Client: The target is a bacterial CoA-binding domain-containing protein: MDLIGHLDTPGLRIALVGATDDPGKFGAAIYRDLKRKGYRVYPVNPRRATVDGDPTYAKLGDLPEKPDWVNLVVPPTIGLAVLRECLALGLQRVWLQPGAEDAAILGFLDAHGFAYVARRCIMVESRAQ

The starting nanobody, numbered sequentially, is: EVQLQASGGGFVQPGGSLRLSCAASGSLSSLKFVGWFRQAPGKEREFVSAISMSSSGYSYYADSVKGRFTISRDNSKNTVYLQMNSLRAEDTATYYCAPFGFEDESDDYDYWGQGTQVTVSS

Predicted complex (target, then binder):
């Protein structure tokens, strides 16, 4: 499945792992950008109670509905643990922000048949819905 | 800890251009990304642009500045630049540069420096 080709899907649900309020982090810019563009974005961050005024979810298992994909905006070591959770939940569509990938991440995705995007920024590829 | 300092602001008419500089106290290569941010009075600091410190030099922009602003770096001068063209009144703000990265278990970045003022007015 081509995730980039599905960005214009109405009501697209995105779990953003690494959403935050720290303005020096990708997750802050991305969360706000996707909300502004009209996407249904679920902020996932076990270390923060809110992001941009919205309550967070500690883990993917806490989401109120299955997302269409998971956007990883965390370092690869944290990302690998999240990918194991994805596999356990049947969430096998993943978007890796630039710098979120390494050999272990890509090897895991390939070994388990994930559909994924790497080295592309969702803010660049997406547009207002 | 690498500290970043923005400079090069000024007064400019709508449609004009400015180039901002971001000088580092240490090697830029120790950072994953460098970002530009801005804050207008009474508003939250917002993302403007970022560039990867990797050899790829991947860069990206907030929608509000796409096609008008260009981020770049000069490794020989240990400096990141923001070329701002076609400036508008809504670009008026104090501009900052800072390390940009991923949410992890480390502490938030707290050193923003004084920034540099950009004022766009007729």
């Amino acid at each position: 499945m081509d995730l980039i080709g599905h960005l214009d899907t109405p009501g697209l649900r995105i779990a953003l792992v690494g959403a935050t309020d720290d303005p020096g982090k990708f997750g802050a810019a991305i969360y706000r950008d996707l909300k502004r563009k009209g996407y249904r974005v679920y902020p996932v961050n076990p270390r923060r109670a809110t992001v941009d005024g919205d309550p967070t979810y500690a883990k993917l298992g806490d989401l109120p509905e299955k997302p269409d994909w998971v956007n990883l905006v965390v370092p690869p070591t944290i990302g690998l643990a999240v990918l194991r959770e994805c596999l356990a939940l049947g969430l096998q569509r993943v978007w890796l922000q630039p710098g979120a990938e390494d050999a272990a991440i890509l090897g895991f995705l390939d070994a388990h048949g994930f559909a994924y995007v790497a080295r592309r920024c969702i803010m660049v590829e997406s547009r207002a819905q | 800890e690498v500290q970043l300092q923005a400079s090069g602001g000024g007064f400019v008419q709508p449609g004009g251009s400015l180039r901002l500089s971001c000088a580092a106290s240490g090697s830029l290569s120790s950072l994953k990304f460098v970002g530009w941010f801005r804050q207008a009075p009474g508003k939250e600091r917002e993302f403007v642009s970022a560039i990867s410190m990797s050899s790829s030099g991947y860069s990206y922009y907030a929608d509000s500045v796409k096609g008008r602003f260009t981020i770049s770096r000069d490794n020989s001068k240990n400096t990141v630049y923001l070329q701002m063209n076609s400036l508008r009144a809504e670009d008026t703000a104090t501009y900052y540069c800072a390390p940009f990265g991923f949410e992890d278990e480390s502490d938030d970045y707290d050193y923003w420096g004084q920034g540099t003022q950009v004022t766009v007015s007729s």

Consultant: All structures and outcomes here are computed predictions, untested by experiment.

Client: What happens with F33L and F102I?

Consultant: Predicted binding is weaker, and the mutant cannot be placed reliably. Both phenylalanines originally touch target F26, and F102 in CDR3 also covers a nonpolar patch around target V73, V74 and P75. The smaller replacements may fit less well. The start remains the baseline.

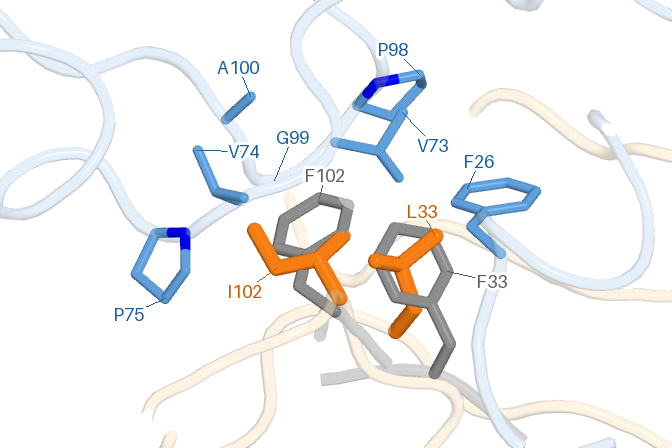
F102I and F33L near target F26, V73 and P75, with old side chains gray, new ones orange and target residues blue. In every panel, a dashed line is a polar contact in that particular model; only those that persist from model to model count as bonds in the text.

Client: And F100I with S106L in CDR3?

Consultant: The modelled interface improves greatly, making this the baseline. I100 keeps the phenylalanine's contacts with target G24, K25 and F26. Where serine only grazed target R47, L106 forms a backbone hydrogen bond to target K25. Binder F47 and A50 also reach target F26, suggesting a better seating that either edit could cause.

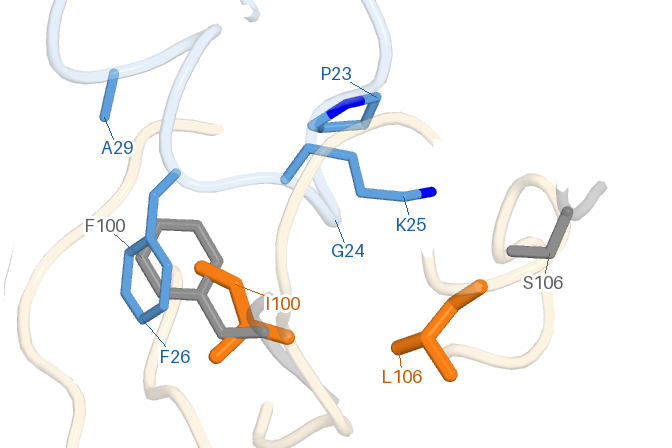
F100I and S106L near target G24, K25 and F26.

Client: What about Y58K and D107T?

Consultant: This mutant ranks lower. In CDR2, Y58 lies against target P98 and R119 and hydrogen-bonds to the latter. Lysine hardly reaches R119, perhaps repelled by its like charge. Binder position 107 is peripheral with either residue.

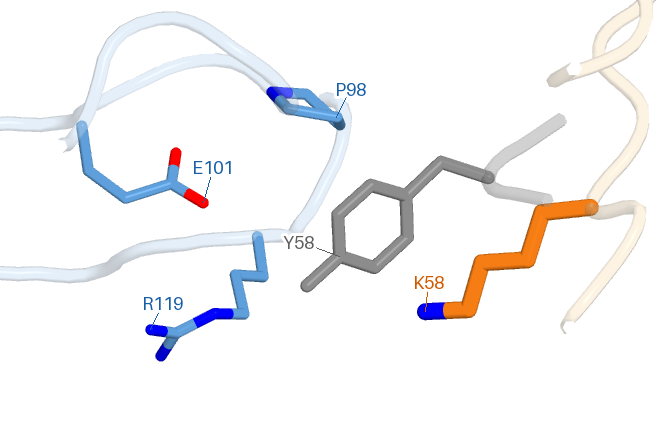
Y58K beside target P98 and R119.

Client: Suppose CDR3 takes P99A, G101S, E103D and L106W?

Consultant: Predicted binding is much weaker, with no dependable placement. Binder E103 normally hydrogen-bonds to target T20 and N45 and pairs with R47 and R48. A shorter acid may struggle to span these, though the other edits could also disturb the loop.

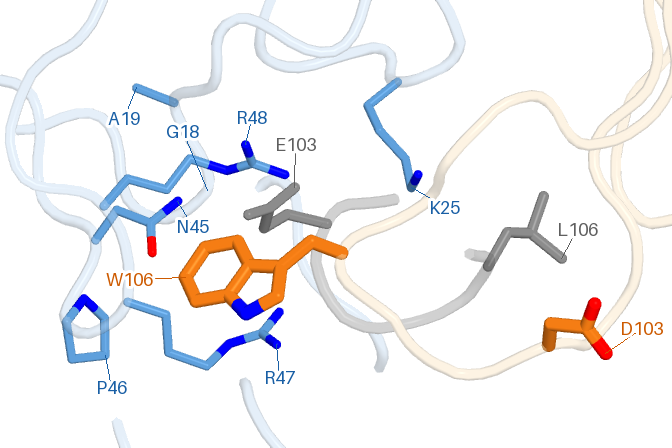
L106W and E103D, laid onto the baseline pose, near target K25, N45, R47 and R48.

Client: How do F33N, I100M, F102L and D104G fare?

Consultant: Together they are predicted to boost binding, and they become the baseline. N33 and M100 still touch target F26. L102 holds target V73, V74, P75 and G99, without phenylalanine's reach to F26 and A100. G104 gives up a salt bridge to target R47. These contacts don't explain the gain, though glycine might let the loop settle more easily.

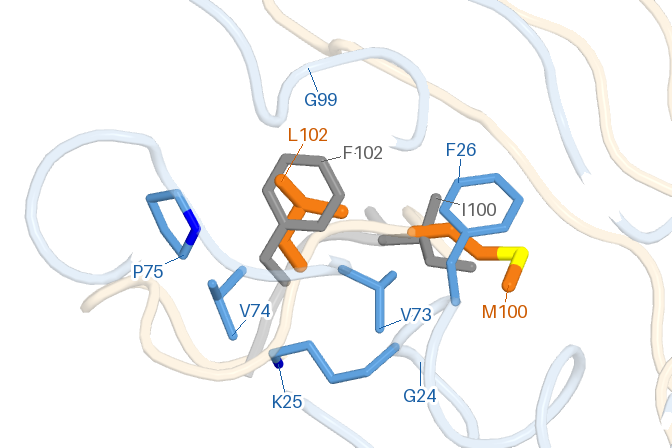
F102L and I100M near target F26, V73, V74 and P75.

Client: What do S54D and G101L do?

Consultant: The mutant ranks higher and is the new baseline. L101 retains glycine's backbone hydrogen bonds to target G24 and F26 while adding side-chain contact with K25, whose hydrocarbon stem suits leucine. Binder position 54 makes no lasting contact either way, so L101 is the likelier contributor, though it is not isolated.

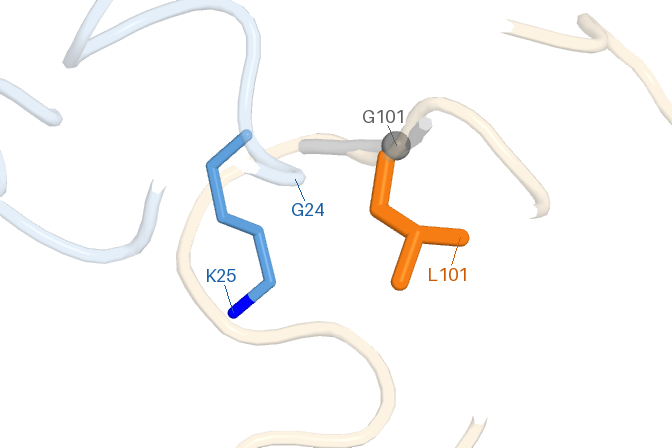
G101L beside target G24 and K25.

Client: And D54N with L102I?

Consultant: The modelled interface deteriorates sharply. N54 stays clear of the target. I102 keeps most of leucine's contacts but loses target G99, and binder Y58 lets go of target P98 and C121. Branching nearer the backbone may suit this patch poorly.

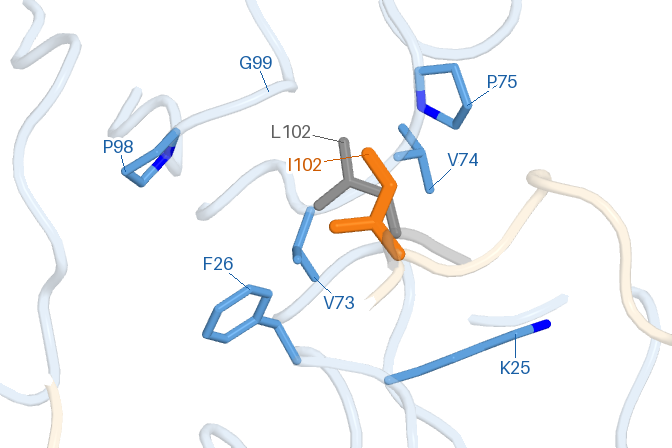
L102I near target V73, V74, P75 and G99.

Client: What about P99Q and E103D?

Consultant: Predicted binding is far weaker. Binder position 99 only brushes target G24 in both forms. D103 still bonds to target N45 and V73, but loses T20 and swaps its salt bridge from K25 to R47. Glutamate's length probably matters, although removing proline could also loosen the loop.

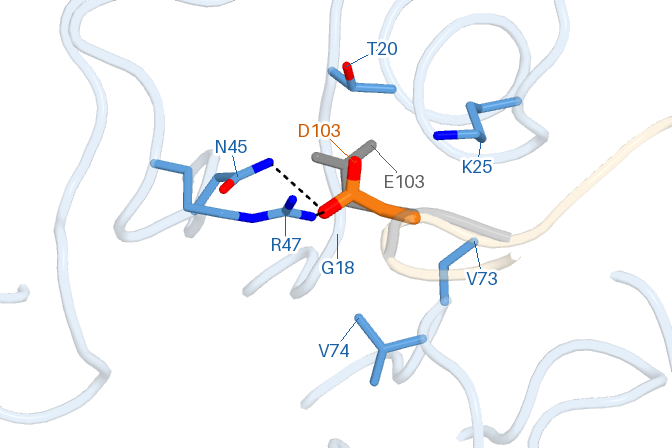
E103D among target T20, K25, N45 and R47.

Client: What if N33F and L102F restore the phenylalanines?

Consultant: That ranks lower. F33 adds target P98 and G99, and F102 adds A100, but binder F47 and Y60 lose target M123, and Y58 loses its bond to C121. The rings may gain local contact at the expense of the fit elsewhere.

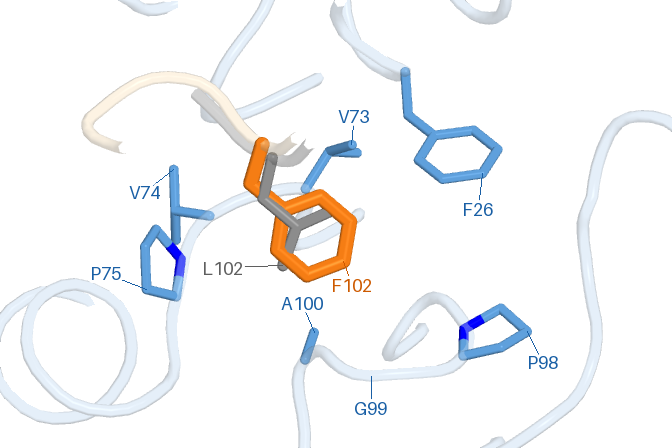
L102F near target F26, V73, P75 and A100.

Client: How about N33Y, Y58L, L101G and L106P?

Consultant: They are predicted to diminish binding greatly. Y33 gains a hydrogen bond to the backbone of target P98, but L58 loses tyrosine's hold on target P98, V124 and C121. Target K25 loses both the leucine at 101 and its salt bridge with binder E103. Position 106 has no stable contact either way.

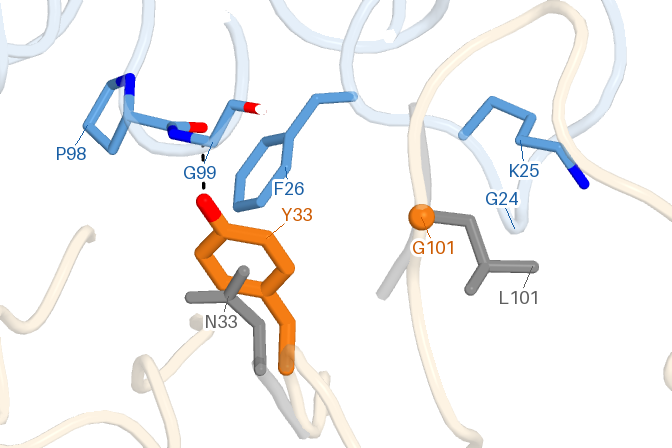
L101G and N33Y near target K25, F26 and P98.

Client: And Y58Q with L102Q?

Consultant: This mutant ranks far lower. Q58 merely skims target P98 and R119. Q102 hydrogen-bonds to the P98 backbone but loses target F26, P75 and G99, and binder E103 loses its bond to target V73. Polar amides seem poor substitutes on these largely nonpolar surfaces.

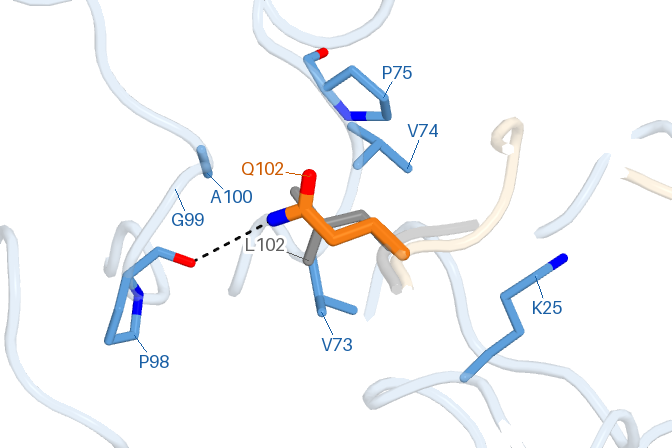
L102Q near target V73, V74, P75 and P98.

Client: What comes of N33Q, L102I, G104E and Y111L?

Consultant: Predicted binding is much weaker, and the placement is too uncertain to read contacts. Leucine cannot make binder Y111's hydrogen bond to target D22, and isoleucine again replaces L102, but no single edit can be blamed.

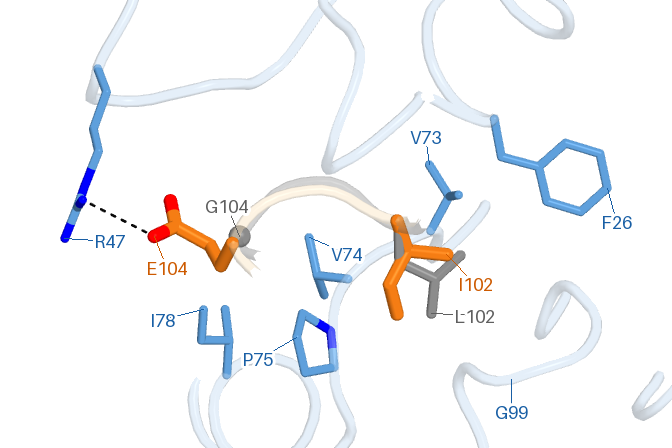
L102I and G104E near target R47, V73, P75 and I78.

Client: What about L101S and E103W?

Consultant: The mutant ranks far lower, with no trustworthy binding arrangement. Serine offers target K25 little nonpolar surface, while bulky, uncharged tryptophan probably cannot replace glutamate's bonds to target T20, N45 and K25.

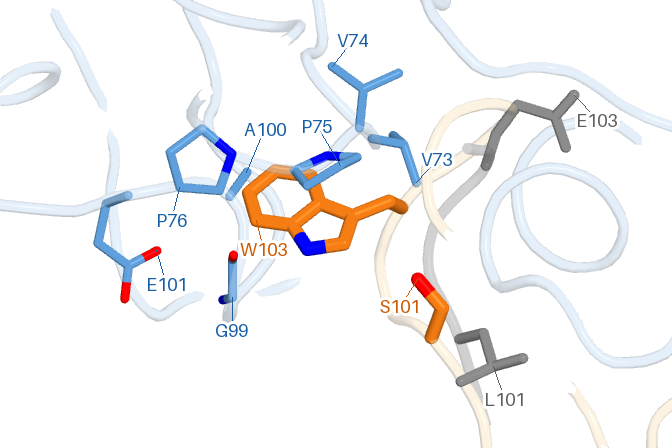
E103W and L101S, laid onto the baseline pose, with target V73, V74 and P75.

Client: And N33T, L102A, G104P and Y111E?

Consultant: The modelled interface deteriorates severely, leaving the binder's position unresolved. Plausibly, alanine underfills the patch at target V73 and P75, proline restricts CDR3, and glutamate puts a like charge near target D22.

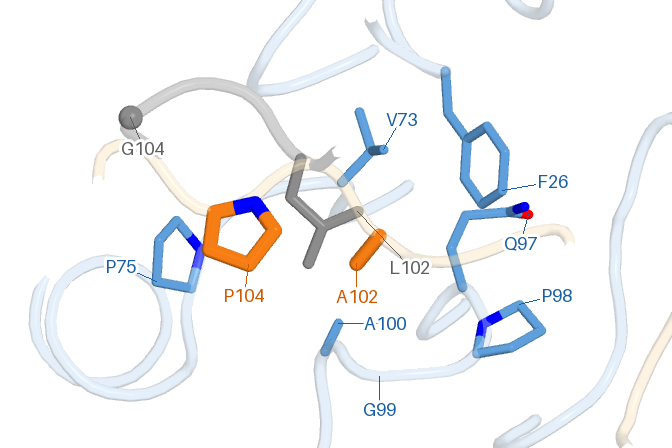
L102A and G104P near target F26, V73 and P75.

Client: How do N33Y, Y58G, L101G and L106P compare?

Consultant: Predicted binding is far weaker than the baseline's. G58 loses all of tyrosine's contacts. Y33 again bonds to target P98, target K25 again loses its contact with 101 and its bridge to binder E103, and P106 only grazes it. Neither leucine nor glycine at 58 makes this combination competitive.

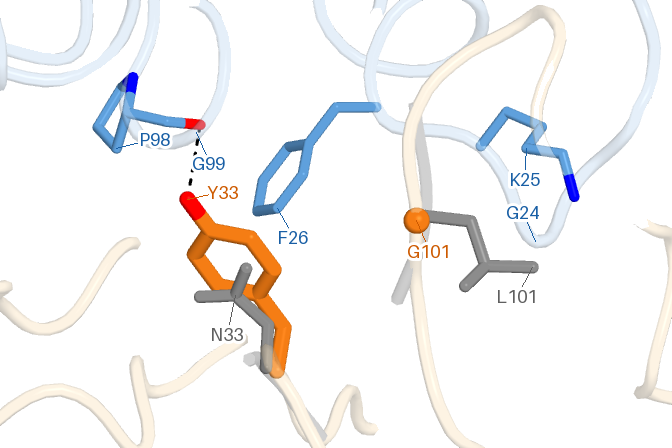
L101G and N33Y beside target G24, K25, F26 and P98.

Client: What about D54R, Y58R, L101P and G104F?

Consultant: This ranks far lower and yields no reliable placement. Proline lacks a backbone NH, which may break position 101's pairing with target G24 and F26. The new arginines could also be unwelcome near target R119 and R120.

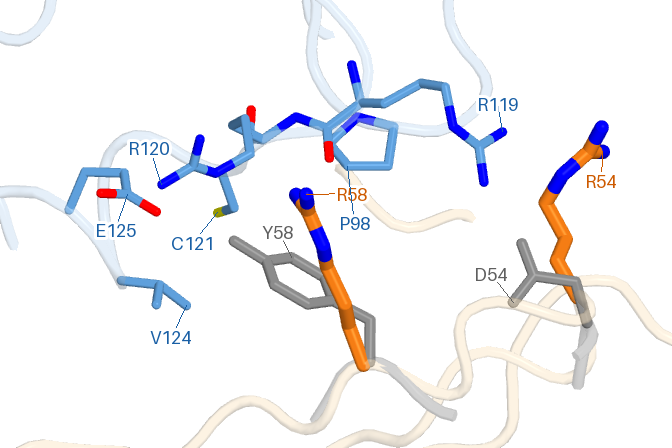
Y58R and D54R, laid onto the baseline pose, near target P98, R119 and R120.

Client: Which design comes out best?

Consultant: The baseline carrying F33N, S54D, F100M, G101L, F102L, D104G and S106L. It ranks far above the start, with a confidently predicted interface: EVQLQASGGGFVQPGGSLRLSCAASGSLSSLKNVGWFRQAPGKEREFVSAISMDSSGYSYYADSVKGRFTISRDNSKNTVYLQMNSLRAEDTATYYCAPMLLEGELDDYDYWGQGTQVTVSS

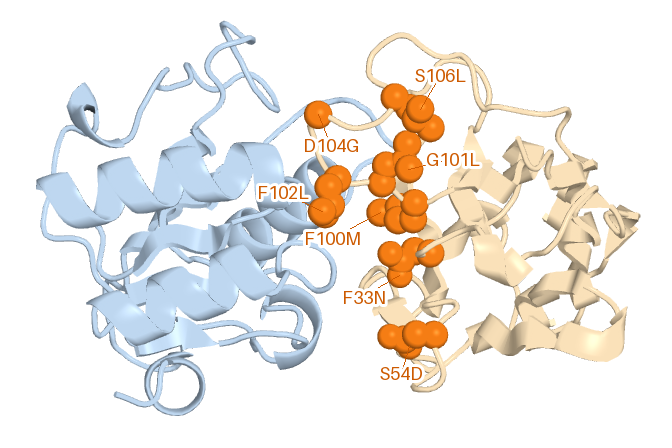
The final complex, target pale blue and binder pale orange, with side chains changed from the start as orange spheres.

Client: So what does this target want from a binder?

Consultant: The predictions favor a CDR3 that mixes nonpolar contact with well-placed polar bonds. That means methionine at 100 against target F26, leucine at 101 along K25 with its backbone free to bond to G24 and F26, and leucine at 102 on V73, V74 and P75. Position 103 favors glutamate, long enough to reach target T20, N45 and K25. Small residues at 33 and 104 accompany the best fit.

Binder aromatics complete the interface: Y58 at target P98, C121 and V124, Y60 and F47 around M123, Y111 at D22, and F37 and W112 over P23 and G24.

The predictions disfavor replacing Y58, E103 or Y111, putting isoleucine, glutamine or alanine at 102, and placing proline at 101 or 104. Every edit comes paired with others, so these preferences are inferred from recurring patterns and modelled contacts.